A lysine on one of the target's strands offers a binder several things at once: a backbone to pair with, a long hydrocarbon stem to lean on and a positive charge at its tip. It belongs to a GNAT family N-acetyltransferase from Bacillota, the target here of a 68-residue minibinder. All structures and binding effects described below were predicted by computation, with no experimental measurements.

The target sequence, possibly one domain of the protein: MNIKLIPAKEEHCDLLFKWVNDETVRKNSFNTNEIDYEQHKKWFENKIKSSNTFIYICYIDKKIPIGQIRVDMEDGIGFIDYSIDKKYRGQGYGTKLLKEIVNKFKNEVRNIRRLVGKVKIENIPSQKAFAKAGYRHEKKNDYIEYYIDL

The starting binder: MEDVYYVAFTEEEIKSSPNPNRLELSDDVYSVLLKLVKGKPFLAEIRGKRVKAKVVKDGDKKYLEILE

Predicted starting complex, target first:
């Protein structure tokens, strides 16, 4: 089943808010506090205009939005934040998403050297997704750092 | 919060539909939705509007049927 990464637009603000405040997503984040809507809206409006942030919606057949991936660029390193909508978890879409962002950045983004994901030790599904997507890893004290050189 | 199934139809797809209460689905989208909703009505969001819907098959074609 094919997925496609489409750049997020203003119309996706509420969808992204729903996903970021999903209980599992909050628990797996390094900041577990619930996100305020007005703070999210201001953040999103700023990020969608930024040249250093890439936000994509992941679609099945351009019809079903199933998740998101954001890449924040800093000195040639892209830091990944991704999530899959609860309804679509456990079906291998996280792995596909993490593979697709590598292909997309290799082909479309200049001056990218590495993609990095920081994953809590408890977040086994995300660890498996990064590993299956071909990222290497290094265990830190409080998290596992997944990375792939481009 | 009740689950909402987002389905991204364009305005042209809606306007060009022979039946305004039936929007055509690909086989892949139909299969994904059918599995998730188990054949039951569900709340869909289409172009920012929430409608009660179900997935249906009519001959070789599959649809999102709006149940308002």

That lysine is the target's Lys63. In the starting model, the binder's opening loop, from Asp3 to Phe9, ran across the target from Lys87 to Lys63, and Glu13 in its first helix formed a salt bridge with Lys63. The binder's second helix laid Val29, Val32, Leu33 and Leu36 along a surface that included the target's Ile60, Ile64 and Tyr88. A script chose the substitutions, always in the binder, and each variant was built on the running best and compared with it.

The first variant combined Ala8 to Pro with Leu36 to Arg and was a far poorer predicted binder. It could not be placed reliably on the target. Ala8 had made a backbone-to-backbone hydrogen bond with target Lys63, and Leu36 had rested against target Lys87 and Tyr88. Proline has no backbone NH to donate, while arginine would bring a positive charge near Lys87, so either could have been responsible.

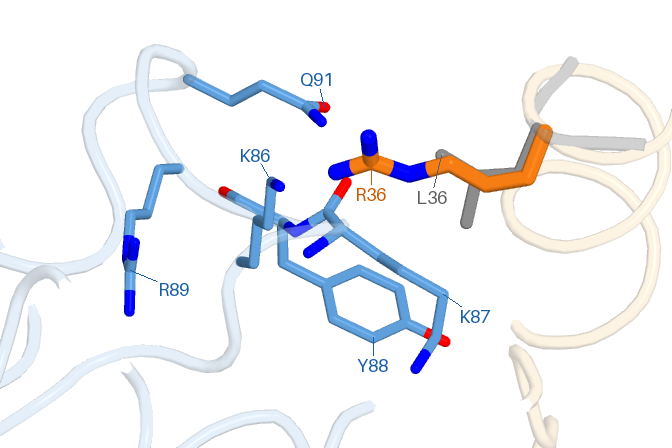
Leu36 to Arg, overlaid on the earlier pose near target Lys87, Tyr88 and Arg89, with the old side chain gray, the new one orange and target residues blue. Only one of the repeated predictions is pictured each time, with dashes for its possible hydrogen bonds; the text goes by what most predictions agree on, which may be fewer bonds.

Tyr5 to Leu with Leu33 to Ala scored about level with the starting design. Loop position 5 traded its contact with target Lys87 for a faint one with Tyr88, and the short alanine no longer reached target Ile64. Meanwhile, the binder's Val32 picked up Ile64 and its Lys35 hydrogen-bonded to target Gln91, which may have made up the difference.

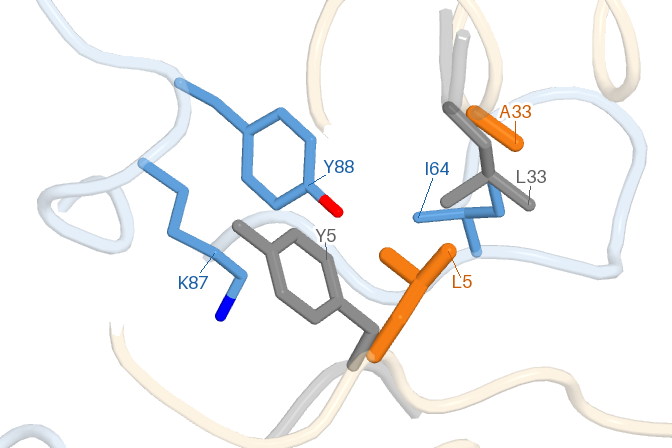
Tyr5 to Leu and Leu33 to Ala, with target Ile64, Lys87 and Tyr88.

Pairing Tyr6 to Trp with Glu13 to Arg gave a much poorer predicted binder, with no dependable binding arrangement. Tyr6 had lain against target Leu15 and Pro65, where a larger ring might not fit. Arginine at 13 replaced the acidic partner of target Lys63 with a like charge, another plausible cause.

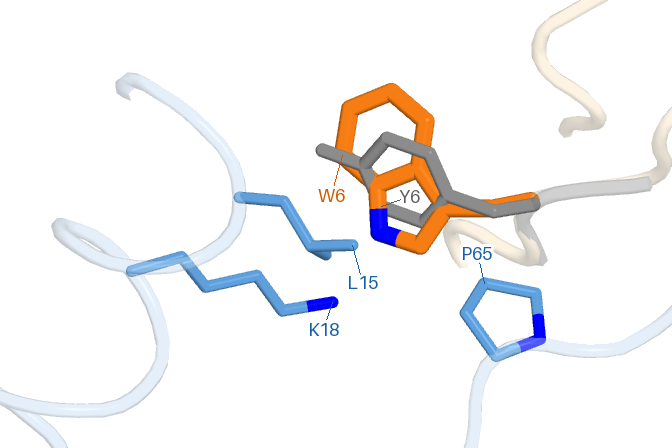
Tyr6 to Trp, overlaid on the earlier pose beside target Leu15, Lys18 and Pro65.

Val4 to Asn together with Val32 to Asn scored far below the running best, and its position on the target was uncertain. Val4 had bonded to target Lys87 through its backbone, which asparagine could in principle still do. Val32 had touched target Met1, Ile60 and Tyr88, a largely nonpolar patch likely to suit a small amide poorly, though the effects were not separated.

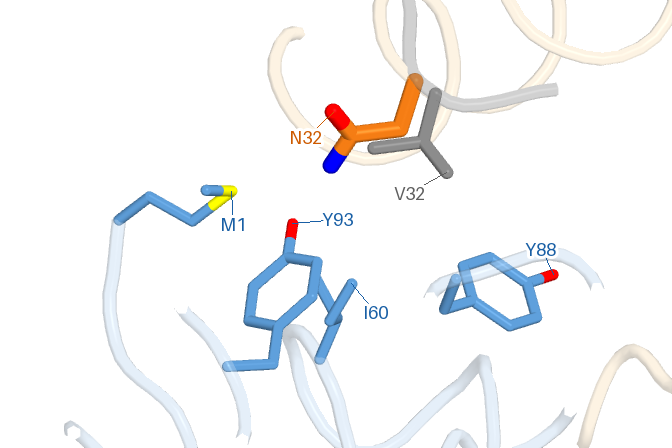
Val32 to Asn among target Met1, Ile60, Tyr88 and Tyr93.

With Ala8 to Glu and Val29 to Tyr, predicted binding was again much poorer. No trustworthy complex emerged. Both original side chains were small and lay against target Lys63, with Val29 also meeting Asp61 and Ile64. Crowding along that stretch of the target is a reasonable guess.

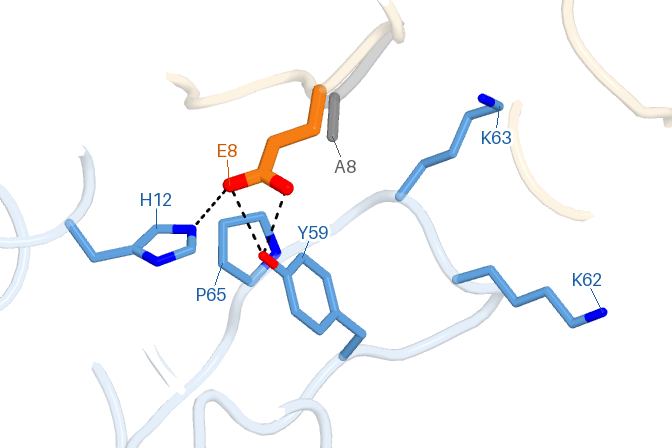
Ala8 to Glu near target Tyr59, Lys62, Lys63 and Pro65.

The variant carrying Asp3 to Arg and Leu36 to Met scored below the running best. Arg3 still touched target Lys87, but now set one positive charge beside another. Met36 kept target Tyr88 and let go of Lys87, while the binder's Val32 shifted from Tyr88 to Ile64. Charge repulsion, altered helix packing or both could have contributed.

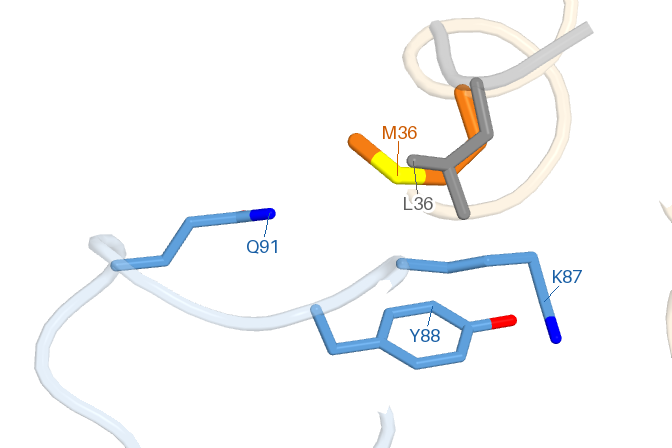
Leu36 to Met beside target Lys87, Tyr88 and Gln91.

Val29 to Lys, made alone, produced a far poorer predicted binder. The model no longer settled on a convincing placement. Valine had nestled among target Asp61, Lys63 and Ile64, and although a lysine might seem a good partner for the aspartate, it would also sit near Lys63. This spot probably had little room for a long, charged side chain.

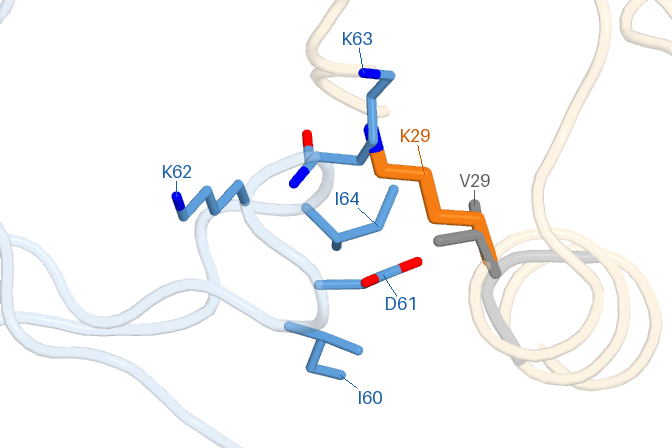
Val29 to Lys, overlaid on the earlier pose along target Ile60 to Ile64.

Val32 to Leu scored above the starting design and became the running best. Valine had met target Met1, Ile60 and Tyr88, whereas leucine in this model held only Met1. In the binder's loop, Tyr6 gained target Lys18 and Val7 gained Lys63. The local contacts did not explain the improvement, but leucine favors a helix more than valine does and may have helped the binder seat itself.

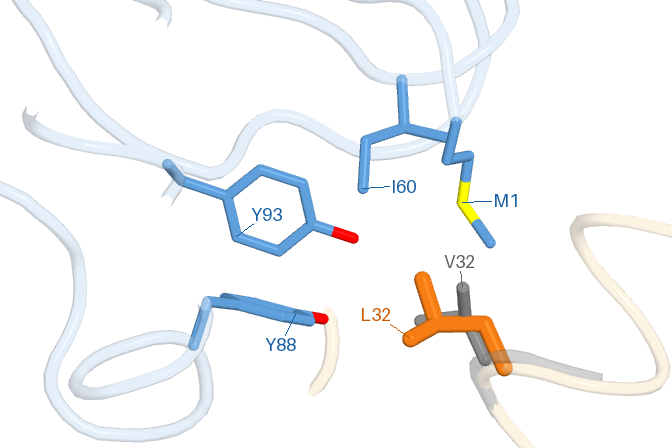
Val32 to Leu with target Met1, Ile60, Tyr88 and Tyr93.

Tyr5 to Phe plus Leu32 to Gln made a poorer predicted binder. Phe5 stayed against target Lys87. Gln32 reached beyond target Met1 to Ile60, Ile64 and Tyr88, and hydrogen-bonded to Gln91 and Tyr93. However, the binder's Val7 lost its hold on target Lys63 and Ile64, and Ala8 lost a hydrogen bond to Lys63. A richer set of contacts at one position did not guarantee a better design, perhaps because the loop was disturbed.

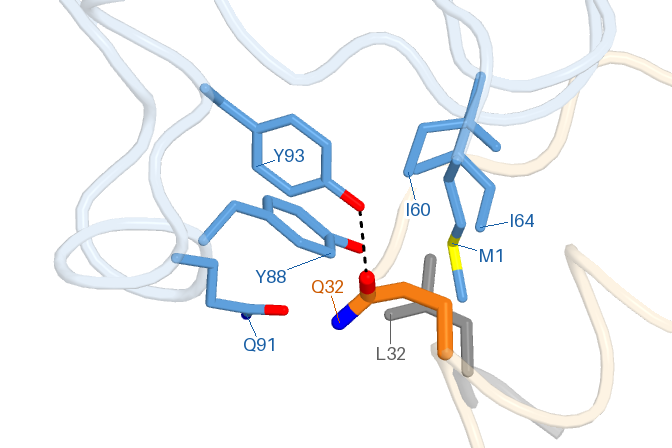
Leu32 to Gln surrounded by target Met1, Ile60, Ile64, Tyr88, Gln91 and Tyr93.

Lys52 to Arg with Lys54 to Arg gave a better predicted binder, and both substitutions were carried forward. These positions lay on the binder's third strand and had no consistent contact with the target before or after. The charge was unchanged too, so the interface offered no explanation.

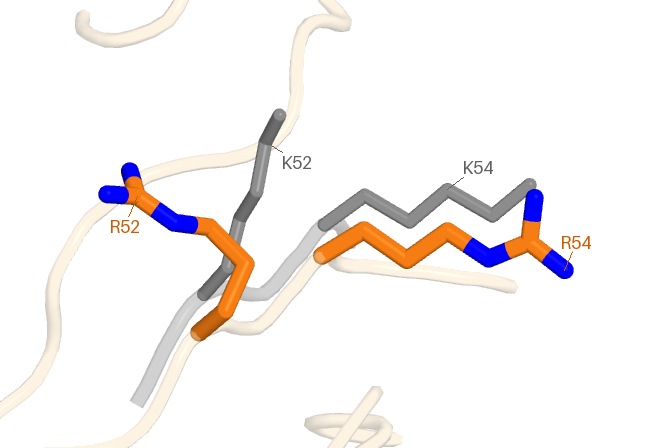
Lys52 to Arg and Lys54 to Arg, with no target residue near enough to draw.

Val29 to Ala scored below the new running best. Alanine kept target Ile64 but fell short of Asp61 and Lys63. Farther away, the binder's Asp3 lost the salt bridges it had by then formed with target Lys18 and Lys87. Taken with the lysine result, this suggested that position 29 needed enough bulk to fill its space while staying compact and uncharged.

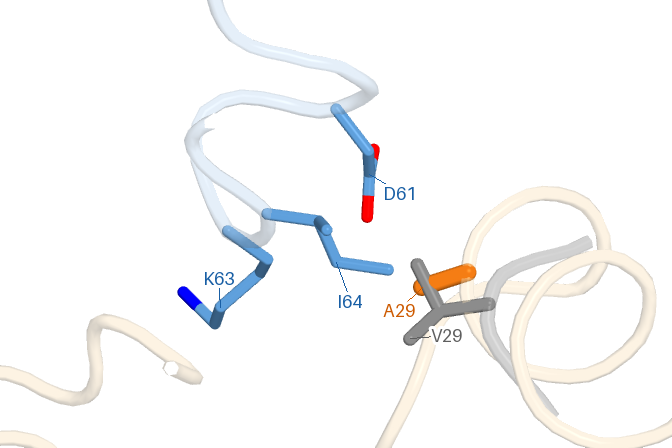
Val29 to Ala facing target Asp61, Lys63 and Ile64.

A variant with Tyr5 to Leu and Asp28 to Phe was a far poorer predicted binder. Leu5 remained against target Lys87, and Phe28, on the second helix, leaned on target Ile60 where the aspartate had only grazed Met1. The backbone of the binder's Val4 lost its hydrogen bonds to target Lys18 and Lys87. Since Leu5 had appeared earlier without a net cost, suspicion fell on the bulky Phe28, although that earlier variant differed in other ways.

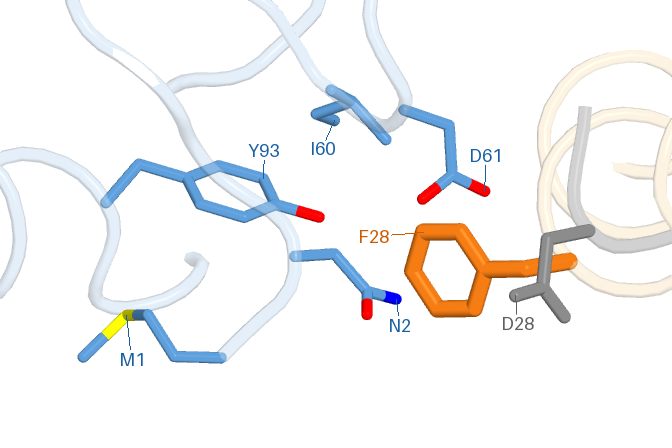
Asp28 to Phe near target Met1, Ile60 and Asp61.

Leu33 to Ile left predicted binding essentially unchanged and was not kept. Isoleucine only brushed target Ile64, where leucine had made firmer contact. As with the earlier alanine, loosening this contact appeared to cost little.

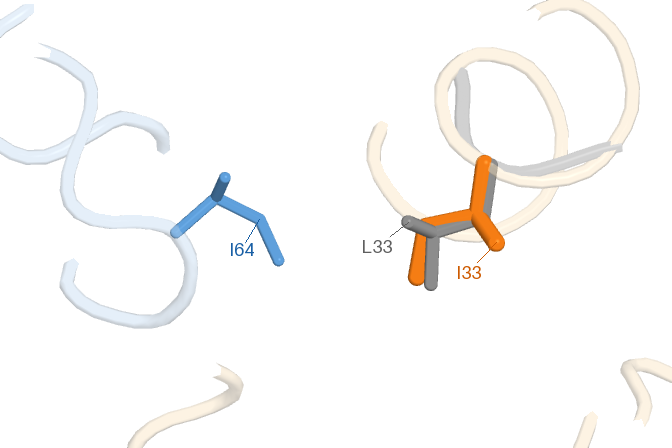
Leu33 to Ile opposite target Ile64.

Ser26 to Glu scored below the running best. The serine, in a loop just before the second helix, had hydrogen-bonded to target Asp61. Glutamate formed a salt bridge with target Lys63 instead, and Ala8 lost a hydrogen bond to that lysine. The new ion pair apparently did not repay those losses, and it put another acid in the neighborhood of Asp61.

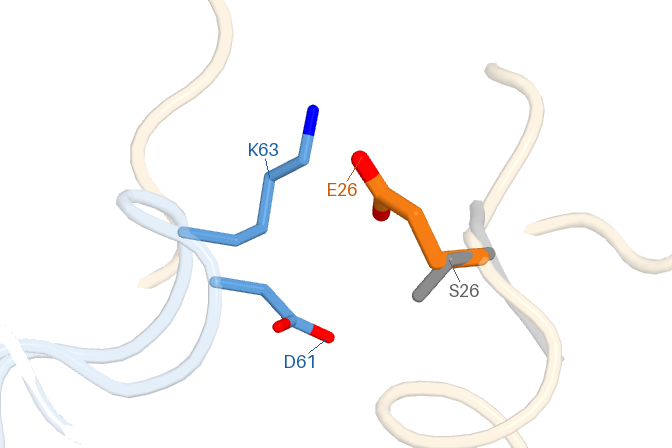
Ser26 to Glu with target Asp61 and Lys63.

Asp3 to Asn combined with Ala8 to Ser scored far below the running best. Ser8 preserved the alanine's contacts with target Lys63, backbone bonds included. Asn3 still touched target Lys87 but could not form salt bridges with it or Lys18, and the binder's Val4 lost its bond to Lys18. The lost charge seemed the likelier cause, even though it ended a close approach to the target's acidic Asp85, but the serine could not be cleared.

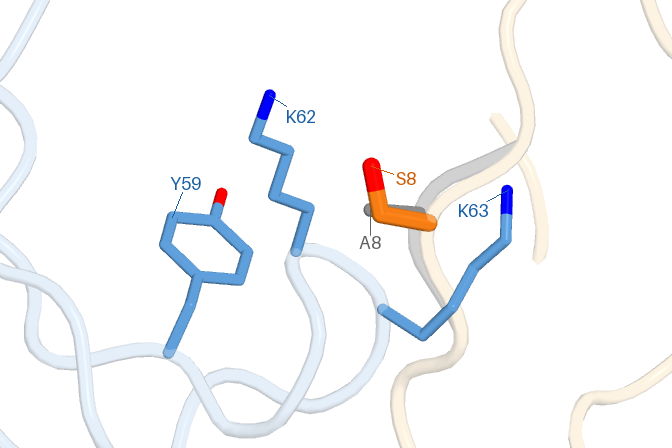
Ala8 to Ser beside target Tyr59, Lys62 and Lys63.

Ser26 to Asn yielded a poorer predicted binder. The hydrogen bond to target Asp61 dwindled to a glancing contact, and the binder's Val7 slipped off target Lys63. Asparagine is neutral, so charge alone could not account for both results at position 26. Serine's short hydroxyl side chain probably had the right reach for Asp61.

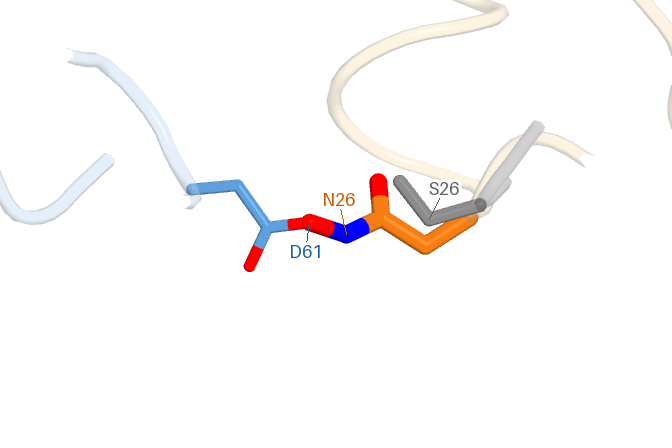
Ser26 to Asn next to target Asp61.

Leu36 to Gln with Val37 to Asn scored above the running best and took its place. Gln36 kept the leucine's contact with target Tyr88 and added a hydrogen bond to the backbone of Lys87. The binder's Tyr5 also gained Tyr88, while Val4 and Ala8 each gave up a hydrogen bond, to target Lys18 and Lys63 respectively. Position 37 stayed clear of the target. An amide able to reach an exposed backbone is an attractive explanation, but Gln36 was never tested without Asn37.

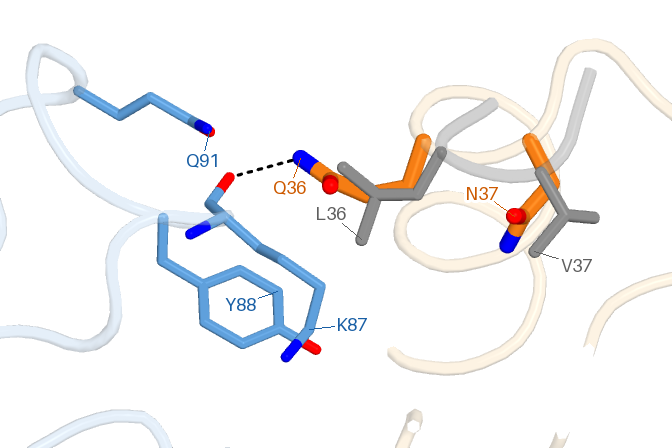
Leu36 to Gln and Val37 to Asn, with target Lys87, Tyr88 and Gln91.

Leu33 to Met was neither a better nor a poorer predicted binder, so leucine stayed. The flexible methionine held target Ile64 and extended to Tyr88, and the binder's Gln36 gained a hydrogen bond to target Gln91. Position 33 again looked tolerant, with added contacts bringing no evident reward.

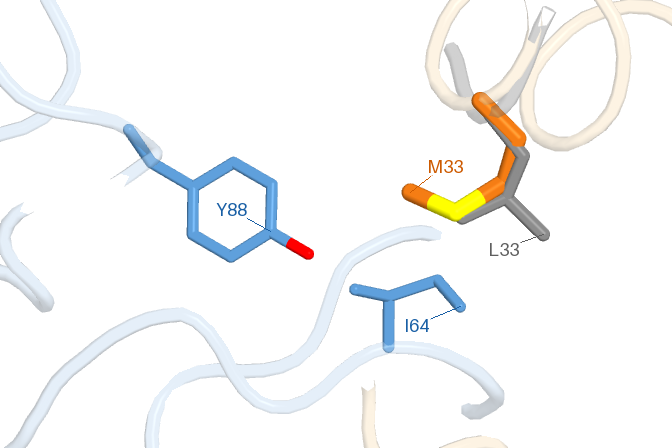
Leu33 to Met with target Ile64 and Tyr88.

Ala8 to Lys alongside Glu13 to Asp scored far below the running best. Its docking could not be modelled with confidence. Both original residues had engaged target Lys63, Ala8 by backbone pairing and close contact, and Glu13 by a salt bridge. Lysine would add bulk and a like charge there, and the shorter aspartate might not span the gap.

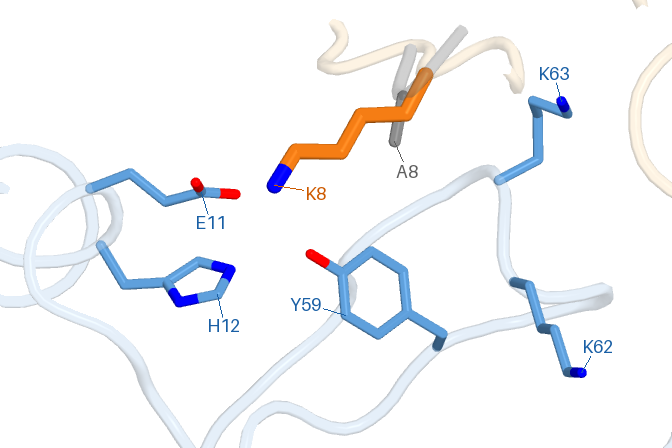
Ala8 to Lys, overlaid on the earlier pose near target Glu11, His12, Tyr59, Lys62 and Lys63.

The best design overall carried Val32 to Leu, Leu36 to Gln, Val37 to Asn, Lys52 to Arg and Lys54 to Arg. It was a far better predicted binder than the start, with a confidently modelled interface in which Leu32 touched target Met1, Ile64 and Tyr88.

Its sequence: MEDVYYVAFTEEEIKSSPNPNRLELSDDVYSLLLKQNKGKPFLAEIRGKRVRARVVKDGDKKYLEILE

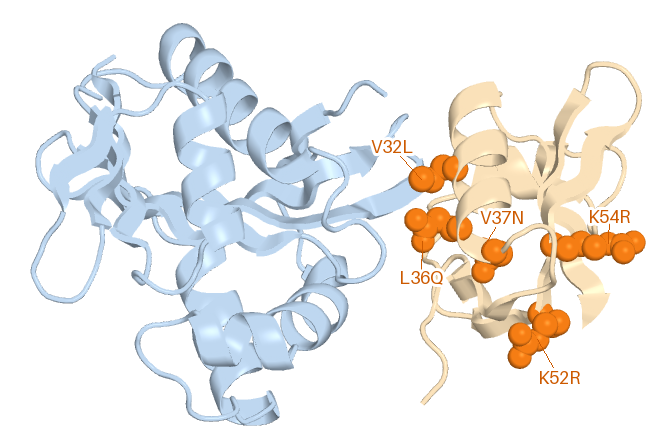
The final complex, with the target pale blue, the binder pale orange and the side chains that differ from the start as orange spheres.

For this target, the predictions favored a binder loop anchored at both ends: an acidic Asp3 between target Lys18 and Lys87, and a small Ala8 pairing with the backbone of target Lys63, with Glu13 meeting that lysine's charge. Between the anchors, Tyr6 covered target Leu15 and Pro65. These preferences were tentative, since all came from paired substitutions. Single substitutions gave firmer support to a short hydroxyl at binder position 26 for target Asp61, a compact hydrophobic valine at 29 and leucine over valine at 32. Glutamine at 36, accompanied by Asn37, suited the target's Lys87 backbone and Tyr88, and arginines at 52 and 54 were favored as a pair for reasons the contacts did not reveal. Position 33 accepted several nonpolar side chains.

The predictions argued against lengthening the side chain at 26, and against either shrinking position 29 or putting a lysine there. With less certainty, they also disfavored removing the acid at 3, polar amides at 32, a large ring at 28 and positive charges facing the target's lysines.